# Designing a nanobody against a Sphingomonas I78 family protein

The surface our nanobody covers is made of an exposed loop carrying a methionine and a phenylalanine, the strand at the end of the chain, and the start of a nearby helix. It belongs to our target, a peptidase inhibitor I78 family protein from Sphingomonas.

Here is the target: MIRFTALLLPVGLMACASYPAPMPGPARCSAGAVQGFVGRDARPRVVQNAKRRAGARDVRVIRPGQAVTMDFRSDRLNVEVDHRNNIRRLHCG

And here is the starting nanobody: QLQLVESGGGLVQAGGSMRLSCAASRNIIDYNLGWHRQAPGKQRELVAKIEGSSTNYADSVKGRFTISRDNTKNTVYLQMNSLKVEDTAVYYCAALDGLTGGLYWGQGTQVTVSS

Modelled complex:
């Protein structure tokens, strides 16, 4: 139900959030929630579970010396592994 | 909230050098850090980034620009050498919180390279 209180016309397309929002976008990555995965074998199911629990839209496994894309993504979980495929670090990026 | 303030921009002759600084309002050790630039009429592009101990550069600046950070001063730097007129842009510091995915921007500093 839309309530027309006061008939005040805020600048129409400047409704409450016409400026760029100071908040990050809705698709987030919470790597803090998945720090318990450090030390686990990065099998596909483990990696997908980490992605899901972090709330990330995408996940990337990074091996030692692997080249990475030239981008910043706030919705991607990076799973860095050692040479034995054990998870060494998890971070958004 | 993380605040970022760029400094060090200005006018420089082609072939010259310039160092940009970006001061953060709090500890940046868990942040992925980068420098973007936007030339007039162009889209903003990432030119350098640090993720952990890894650094990466756009092809257009590789070998000329160096990104670094000093965690004790909460500061990230961009050393720019062998500057070209096409490097003229507003340079923005960016920080991505590696734990939350939060992305923060500075307000930018103008770099103008004259021939």
């Amino acid at each position: 139900m839309i309530r027309f209180t006061a008939l005040l016309l805020p600048v129409g397309l400047m409704a409450c959030a016409s400026y760029p929002a100071p908040m990050p976008g809705p698709a987030r990555c919470s790597a803090g929630a998945v720090q318990g995965f450090v030390g686990r074998d990065a099998r596909p199911r483990v990696v997908q579970n980490a992605k899901r629990r972090a709330g990330a839209r995408d996940v990337r496994v990074i091996r030692p010396g692997q080249a990475v894309t030239m981008d910043f993504r706030s919705d991607r979980l990076n799973v860095e592994v050692d040479h034995r495929n054990n998870i060494r670090r998890l971070h958004c990026g | 909230q993380l605040q970022l303030v760029e400094s060090g921009g200005g006018l420089v002759q082609a072939g010259g050098s310039m160092r940009l600084s970006c001061a953060a309002s709090r500890n940046i050790i868990d942040y992925n850090l980068g420098w973007h630039r936007q030339a007039p009429g162009k889209q903003r592009e990432l030119v350098a980034k640090i993720e952990g101990s890894s650094t990466n550069y756009a092809d257009s600046v590789k070998g000329r620009f160096t990104i670094s950070r000093d965690n004790t001063k909460n500061t990230v730097y961009l050393q720019m050498n062998s500057l070209k007129v096409e490097d003229t842009a507003v340079y923005y510091c960016a920080a991505l919180d590696g734990l939350t995915g939060g992305l923060y921007w500075g307000q930018g500093t103008q770099v103008t390279v004259s021939s």

Every structure and outcome here comes from prediction, with nothing measured in the lab. Numbering runs sequentially along each chain, without an antibody scheme.

At the outset, binder residues N32, H36, K49, A94 and L96 surround target F72, while the CDR3 backbone hydrogen-bonds to target C29, A31, G32 and C92. Each step changes the best nanobody so far, which we call the baseline.

Step 1. We begin with A94Y, L96Y and L99T in CDR3, which together score below the baseline. A94 and L96 originally rest against target F72, and the L99 backbone bonds to the target helix. The variant cannot be placed reliably. Two tyrosines may crowd F72, but we cannot separate the changes.

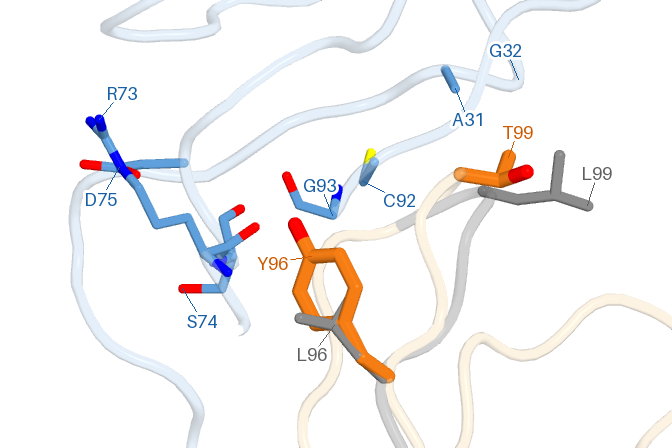
L96Y and L99T near target A31, G32, R73 and S74, with old side chains gray, new ones orange and target residues blue. Dashes in these pictures mark polar contacts in a single prediction; some don't hold up in repeat predictions, and the text doesn't count them.

Step 2. L96A alone underperforms in silico. Leucine spans target F72, R73, S74, C92 and G93, and with alanine no dependable binding mode emerges. A methyl group is probably too short to bridge loop and strand.

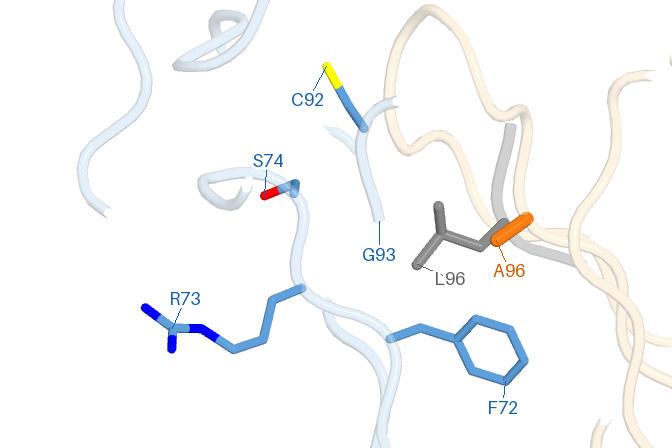
L96A beside target F72, R73, S74, C92 and G93.

Step 3. The CDR3 combination D97G, G101S and L103D is disfavored by the calculation. In the baseline, D97 grazes target C92, L103 grazes target F72, and G101 shares a backbone hydrogen bond with target C29. The new arrangement is uncertain, though a charge near the phenyl ring could be costly.

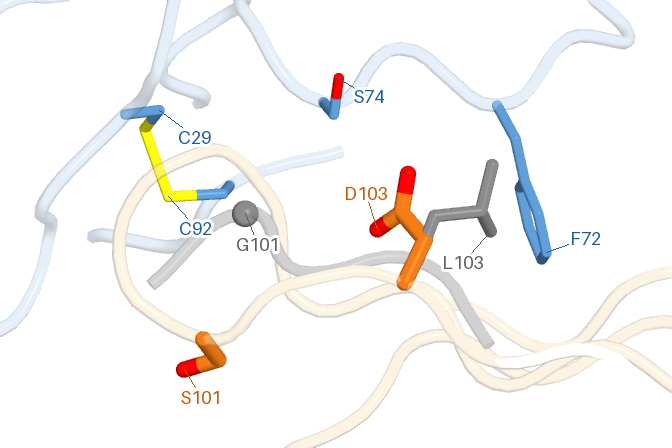
G101S and L103D with target C29, F72, S74 and C92.

Step 4. N32D and L33M in CDR1, with G98S in CDR3, score below the baseline. N32 ordinarily hydrogen-bonds to target H91 and C92, L33 skims target F72, and G98 pairs with the target's C92 backbone. We get no trustworthy structure, but aspartate lacks asparagine's side-chain hydrogen-bond donor, which may matter.

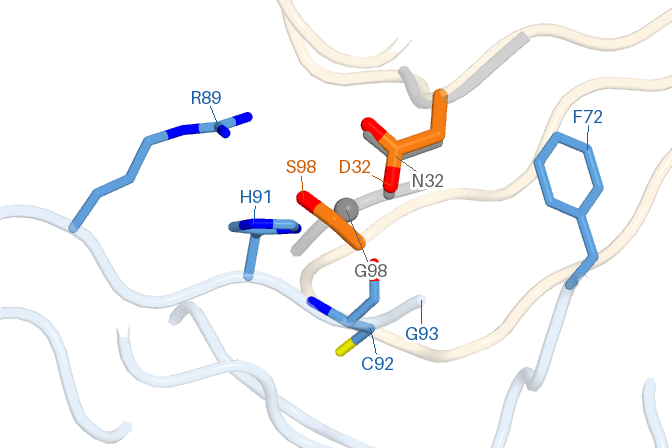
N32D and G98S near target F72, H91 and C92.

Step 5. N32D, now with L99D and L103M, underperforms in silico. Acids replace residues that bond to the target's strand and helix, while L103 has only marginal contact with target F72. With the variant's placement unresolved, the contacts cannot single out a cause.

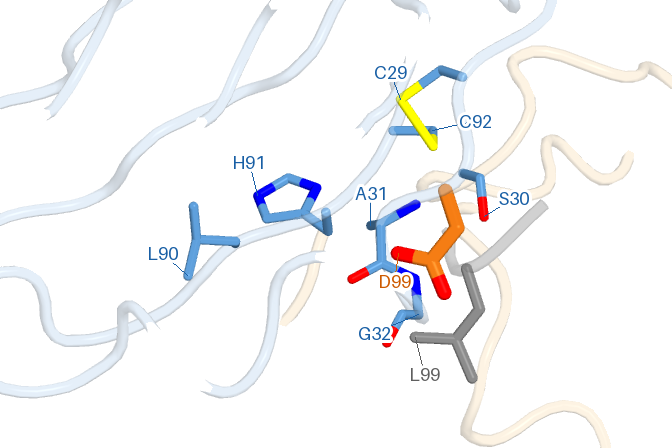
L99D near target C29, S30, A31 and G32.

Step 6. E51M in CDR2 outperforms the baseline in silico and is carried forward. Glutamate only brushes the target, even near its R60 and R89. Methionine settles against target H91, although binder N32 loses its packing with target F72. A flexible, uncharged chain plausibly suits this spot better than an acid without a firm partner.

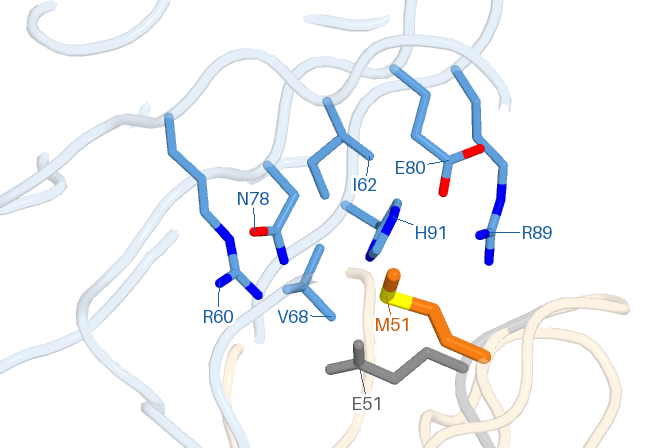
E51M among target R60, V68, R89 and H91.

Step 7. G98I in CDR3 scores below our new baseline. Isoleucine keeps the backbone bond to target C92 and adds contact with target H91, but binder M51 loses that histidine. Binder N32 regains target F72 while giving up its bond to C92. The new contact seems to come at its neighbors' expense.

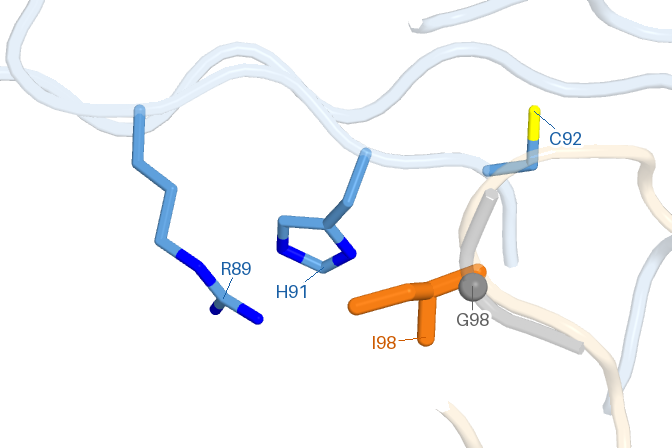
G98I beside target R89, H91 and C92.

Step 8. The calculation strongly disfavors G101N. In this baseline the CDR3 glycine lies lightly against target C29, S74 and C92, and asparagine leaves the complex poorly defined. Perhaps the loop needs glycine's small size or unusual backbone angles.

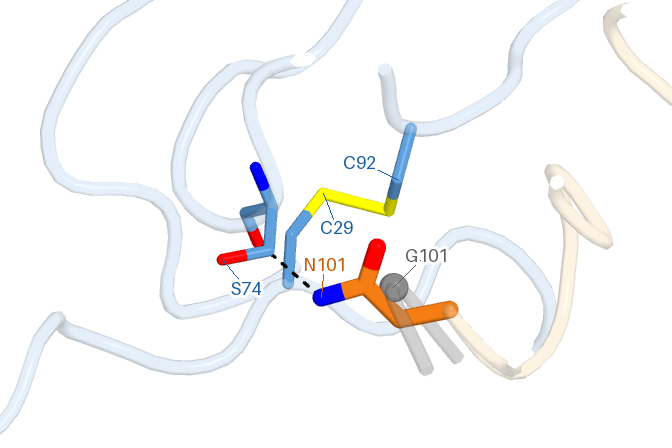
G101N with target C29, S74 and C92.

Step 9. N56D in CDR2 underperforms in silico. Asparagine grazes target V68 and M70, whereas aspartate presses against M70, and binder N32 loses its bond to target H91. Setting a charge against methionine is probably poor compensation.

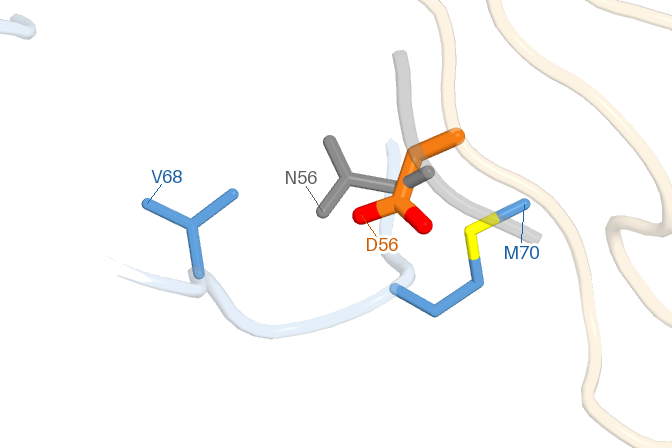
N56D beside target V68 and M70.

Step 10. T100A in CDR3 scores about level with the baseline, so we keep threonine. It skims target R28, C29 and C92, and alanine skims only C29, suggesting that the hydroxyl contributes little.

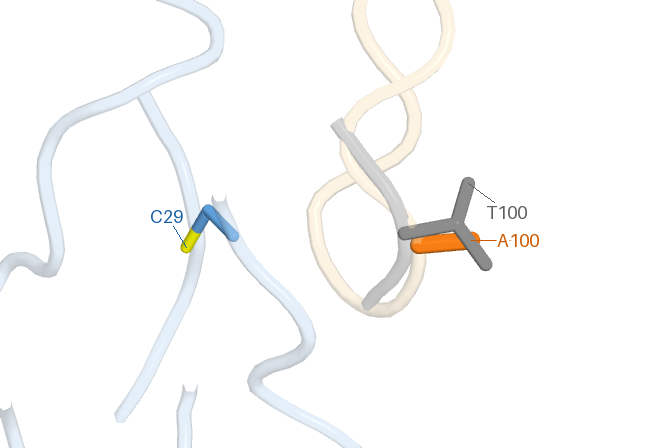
T100A near target C29.

Step 11. G98T is disfavored by the calculation. The backbone bond to target C92 survives, but binder N32 trades both its strand hydrogen bonds for contact with target F72, and binder M51 leaves target H91. Again, a branched side chain here appears to disturb this baseline's other contacts.

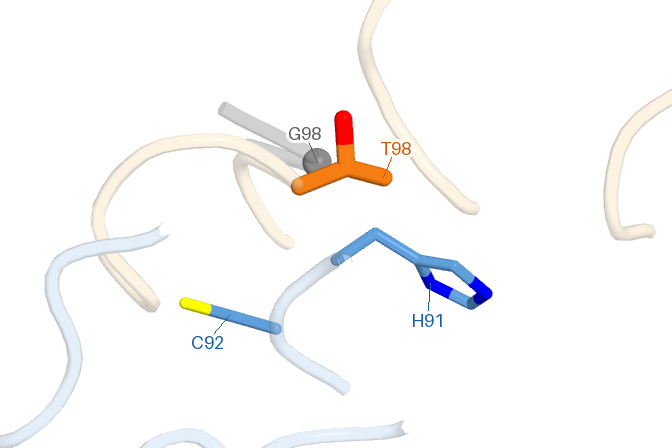
G98T beside target H91 and C92.

Step 12. G34L in CDR1, with G98P and L103H, scores far below the baseline. G34 and L103 sit at the fringe of target F72, and G98 bonds to target C92. No reliable complex emerges. Proline lacks a backbone NH and leucine adds bulk, so either might contribute.

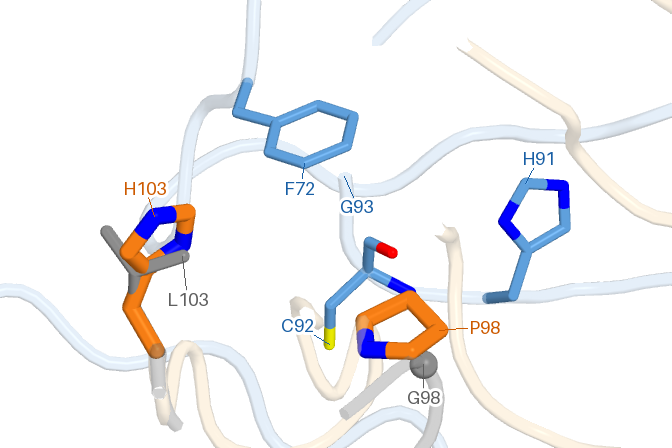
L103H and G98P with target F72, H91 and C92.

Step 13. Y57I in CDR2 roughly ties with the baseline and is not kept. Either residue only brushes target M70. Binder K49 gains a salt bridge to target D71 but also approaches the positive target R76, and these effects may cancel.

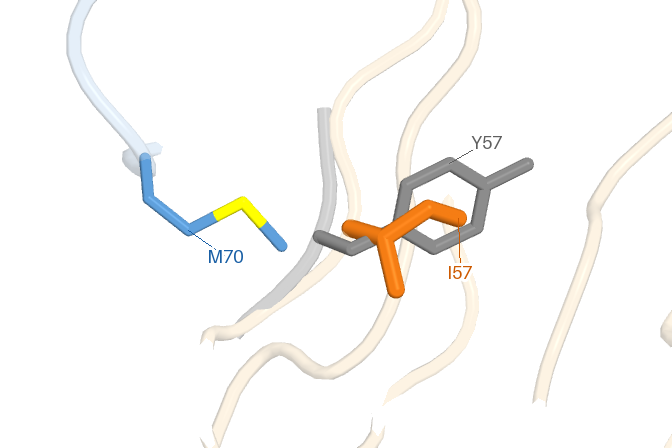
Y57I near target M70.

Step 14. G98Q underperforms in silico. Glycine pairs with the backbone of target C92, but the glutamine variant is too uncertainly placed for contacts to explain the result.

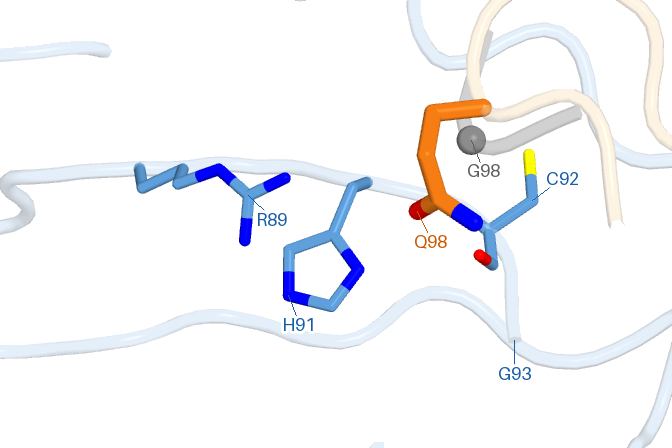
G98Q near target R89, H91 and C92.

Step 15. Together, G34E, L96H and G101T are strongly disfavored by the calculation. They put polar groups where L96 and G34 border target F72, and replace the glycine beside target C29. The resulting geometry is unclear, so both crowding and polarity remain possible causes.

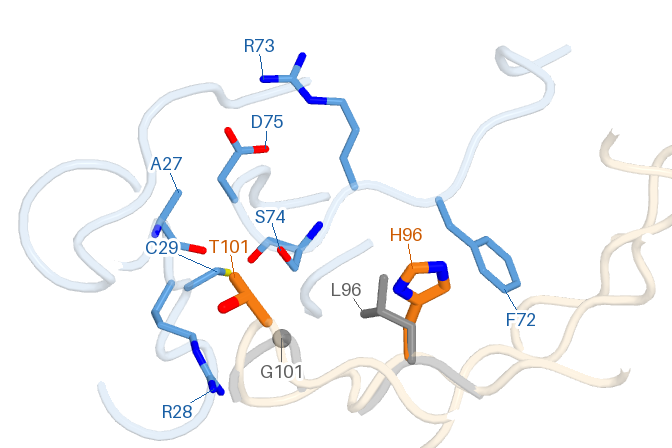
L96H and G101T with target C29, F72, R73 and S74.

Step 16. L96A, this time alongside M51, scores below the baseline. Alanine retains target F72 but no longer reaches R73, S74, C92 or G93. Binder M51 also loses target H91, and binder A94 loses F72, although N32 regains it. This supports the idea that leucine's reach matters.

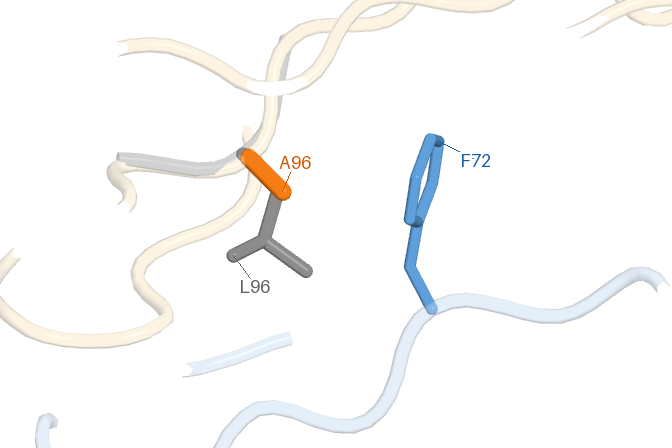
L96A beside target F72.

Step 17. L99D by itself underperforms in silico. Both residues make the backbone bond to target A31, but with aspartate, binder N32 loses its bond to target H91. The cost may therefore be partly indirect.

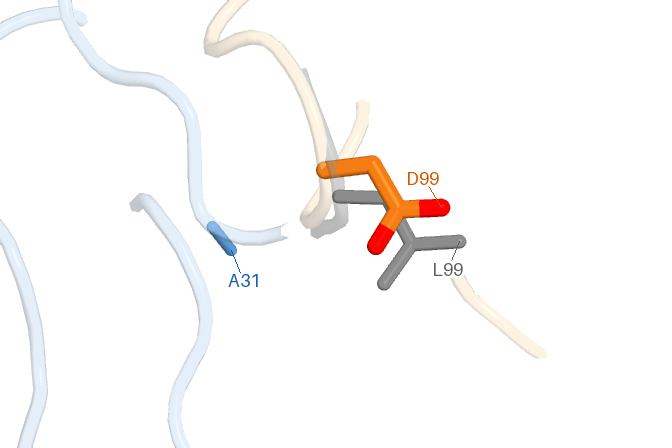
L99D beside target A31.

Step 18. K49L and S54I in CDR2, with G98I, score far above the baseline, and all are carried forward. Lysine bonds to the backbone of target T69 and D71, but sits near the like-charged target R60. Leucine instead lies against target V68, M70 and F72. I54 reaches target V68, where serine has no steady contact, and I98 adds target H91 while keeping its backbone bond.

Around them, binder M51 gains target V68 and F72, and N32 regains F72, while binder H36 and A94 release F72 and L96 releases target R73. The likely gain is a continuous hydrophobic patch over the target loop. Recall that G98I alone is disfavored, so context matters, and no single change can take the credit.

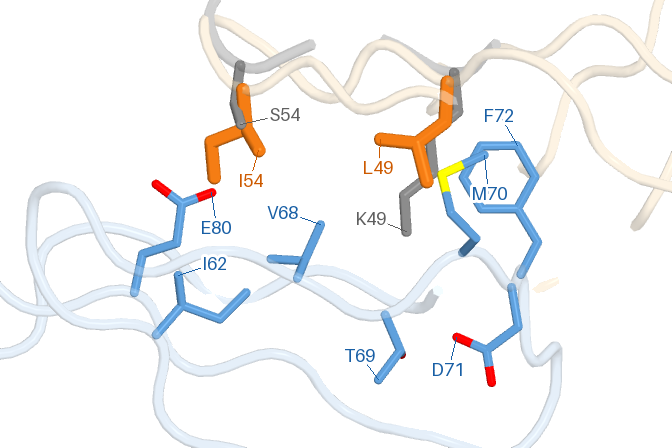
K49L and S54I with target V68, T69, M70, D71 and F72.

Step 19. L99I in CDR3 scores far below this baseline. Leucine rests on target A31 and makes backbone bonds to A31 and G32, while isoleucine keeps only the A31 bond. Binder L96 regains target R73, but M51 loses target V68, F72 and H91. Branching closer to the backbone may shift the loop, and the wider interface with it.

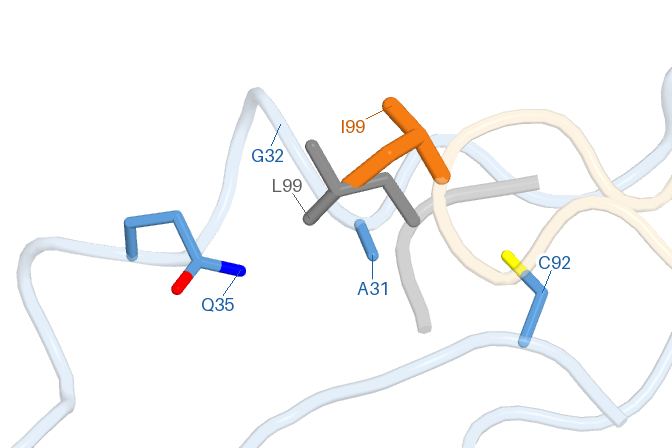
L99I near target A31, G32, Q35 and C92.

Our best design is therefore the one from step 18, carrying K49L, E51M, S54I and G98I. It far outperforms the start in silico, with moderate confidence in its predicted interface.

Here is its sequence: QLQLVESGGGLVQAGGSMRLSCAASRNIIDYNLGWHRQAPGKQRELVALIMGSITNYADSVKGRFTISRDNTKNTVYLQMNSLKVEDTAVYYCAALDILTGGLYWGQGTQVTVSS

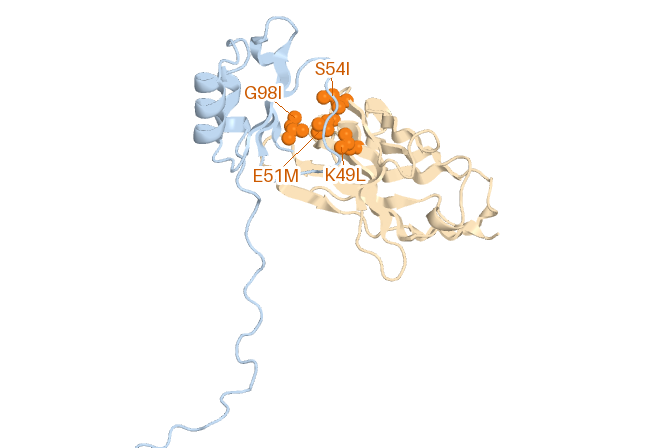
The final complex, with the target pale blue, the binder pale orange and side chains that differ from the start as orange spheres.

So what does this target want? The predictions favor hydrophobic coverage of target V68, M70 and F72, shared among binder L46, L49, M51, I54 and L96. Along the target strand, they favor a neutral amide at binder position 32, bonding to H91 and C92, and a leucine at 96 long enough to link strand and loop. Isoleucine at 98 covers target H91, but is favored only in the company of L49 and I54. Near the target helix, they favor keeping binder L99 and G101.

The predictions argue against acids at binder positions 51, 56 and 99, shortening L96, enlarging G101, and swapping L99 even for its isomer. Above all, they favor new contacts that leave the hydrogen bonds of N32 and the packing of M51 intact.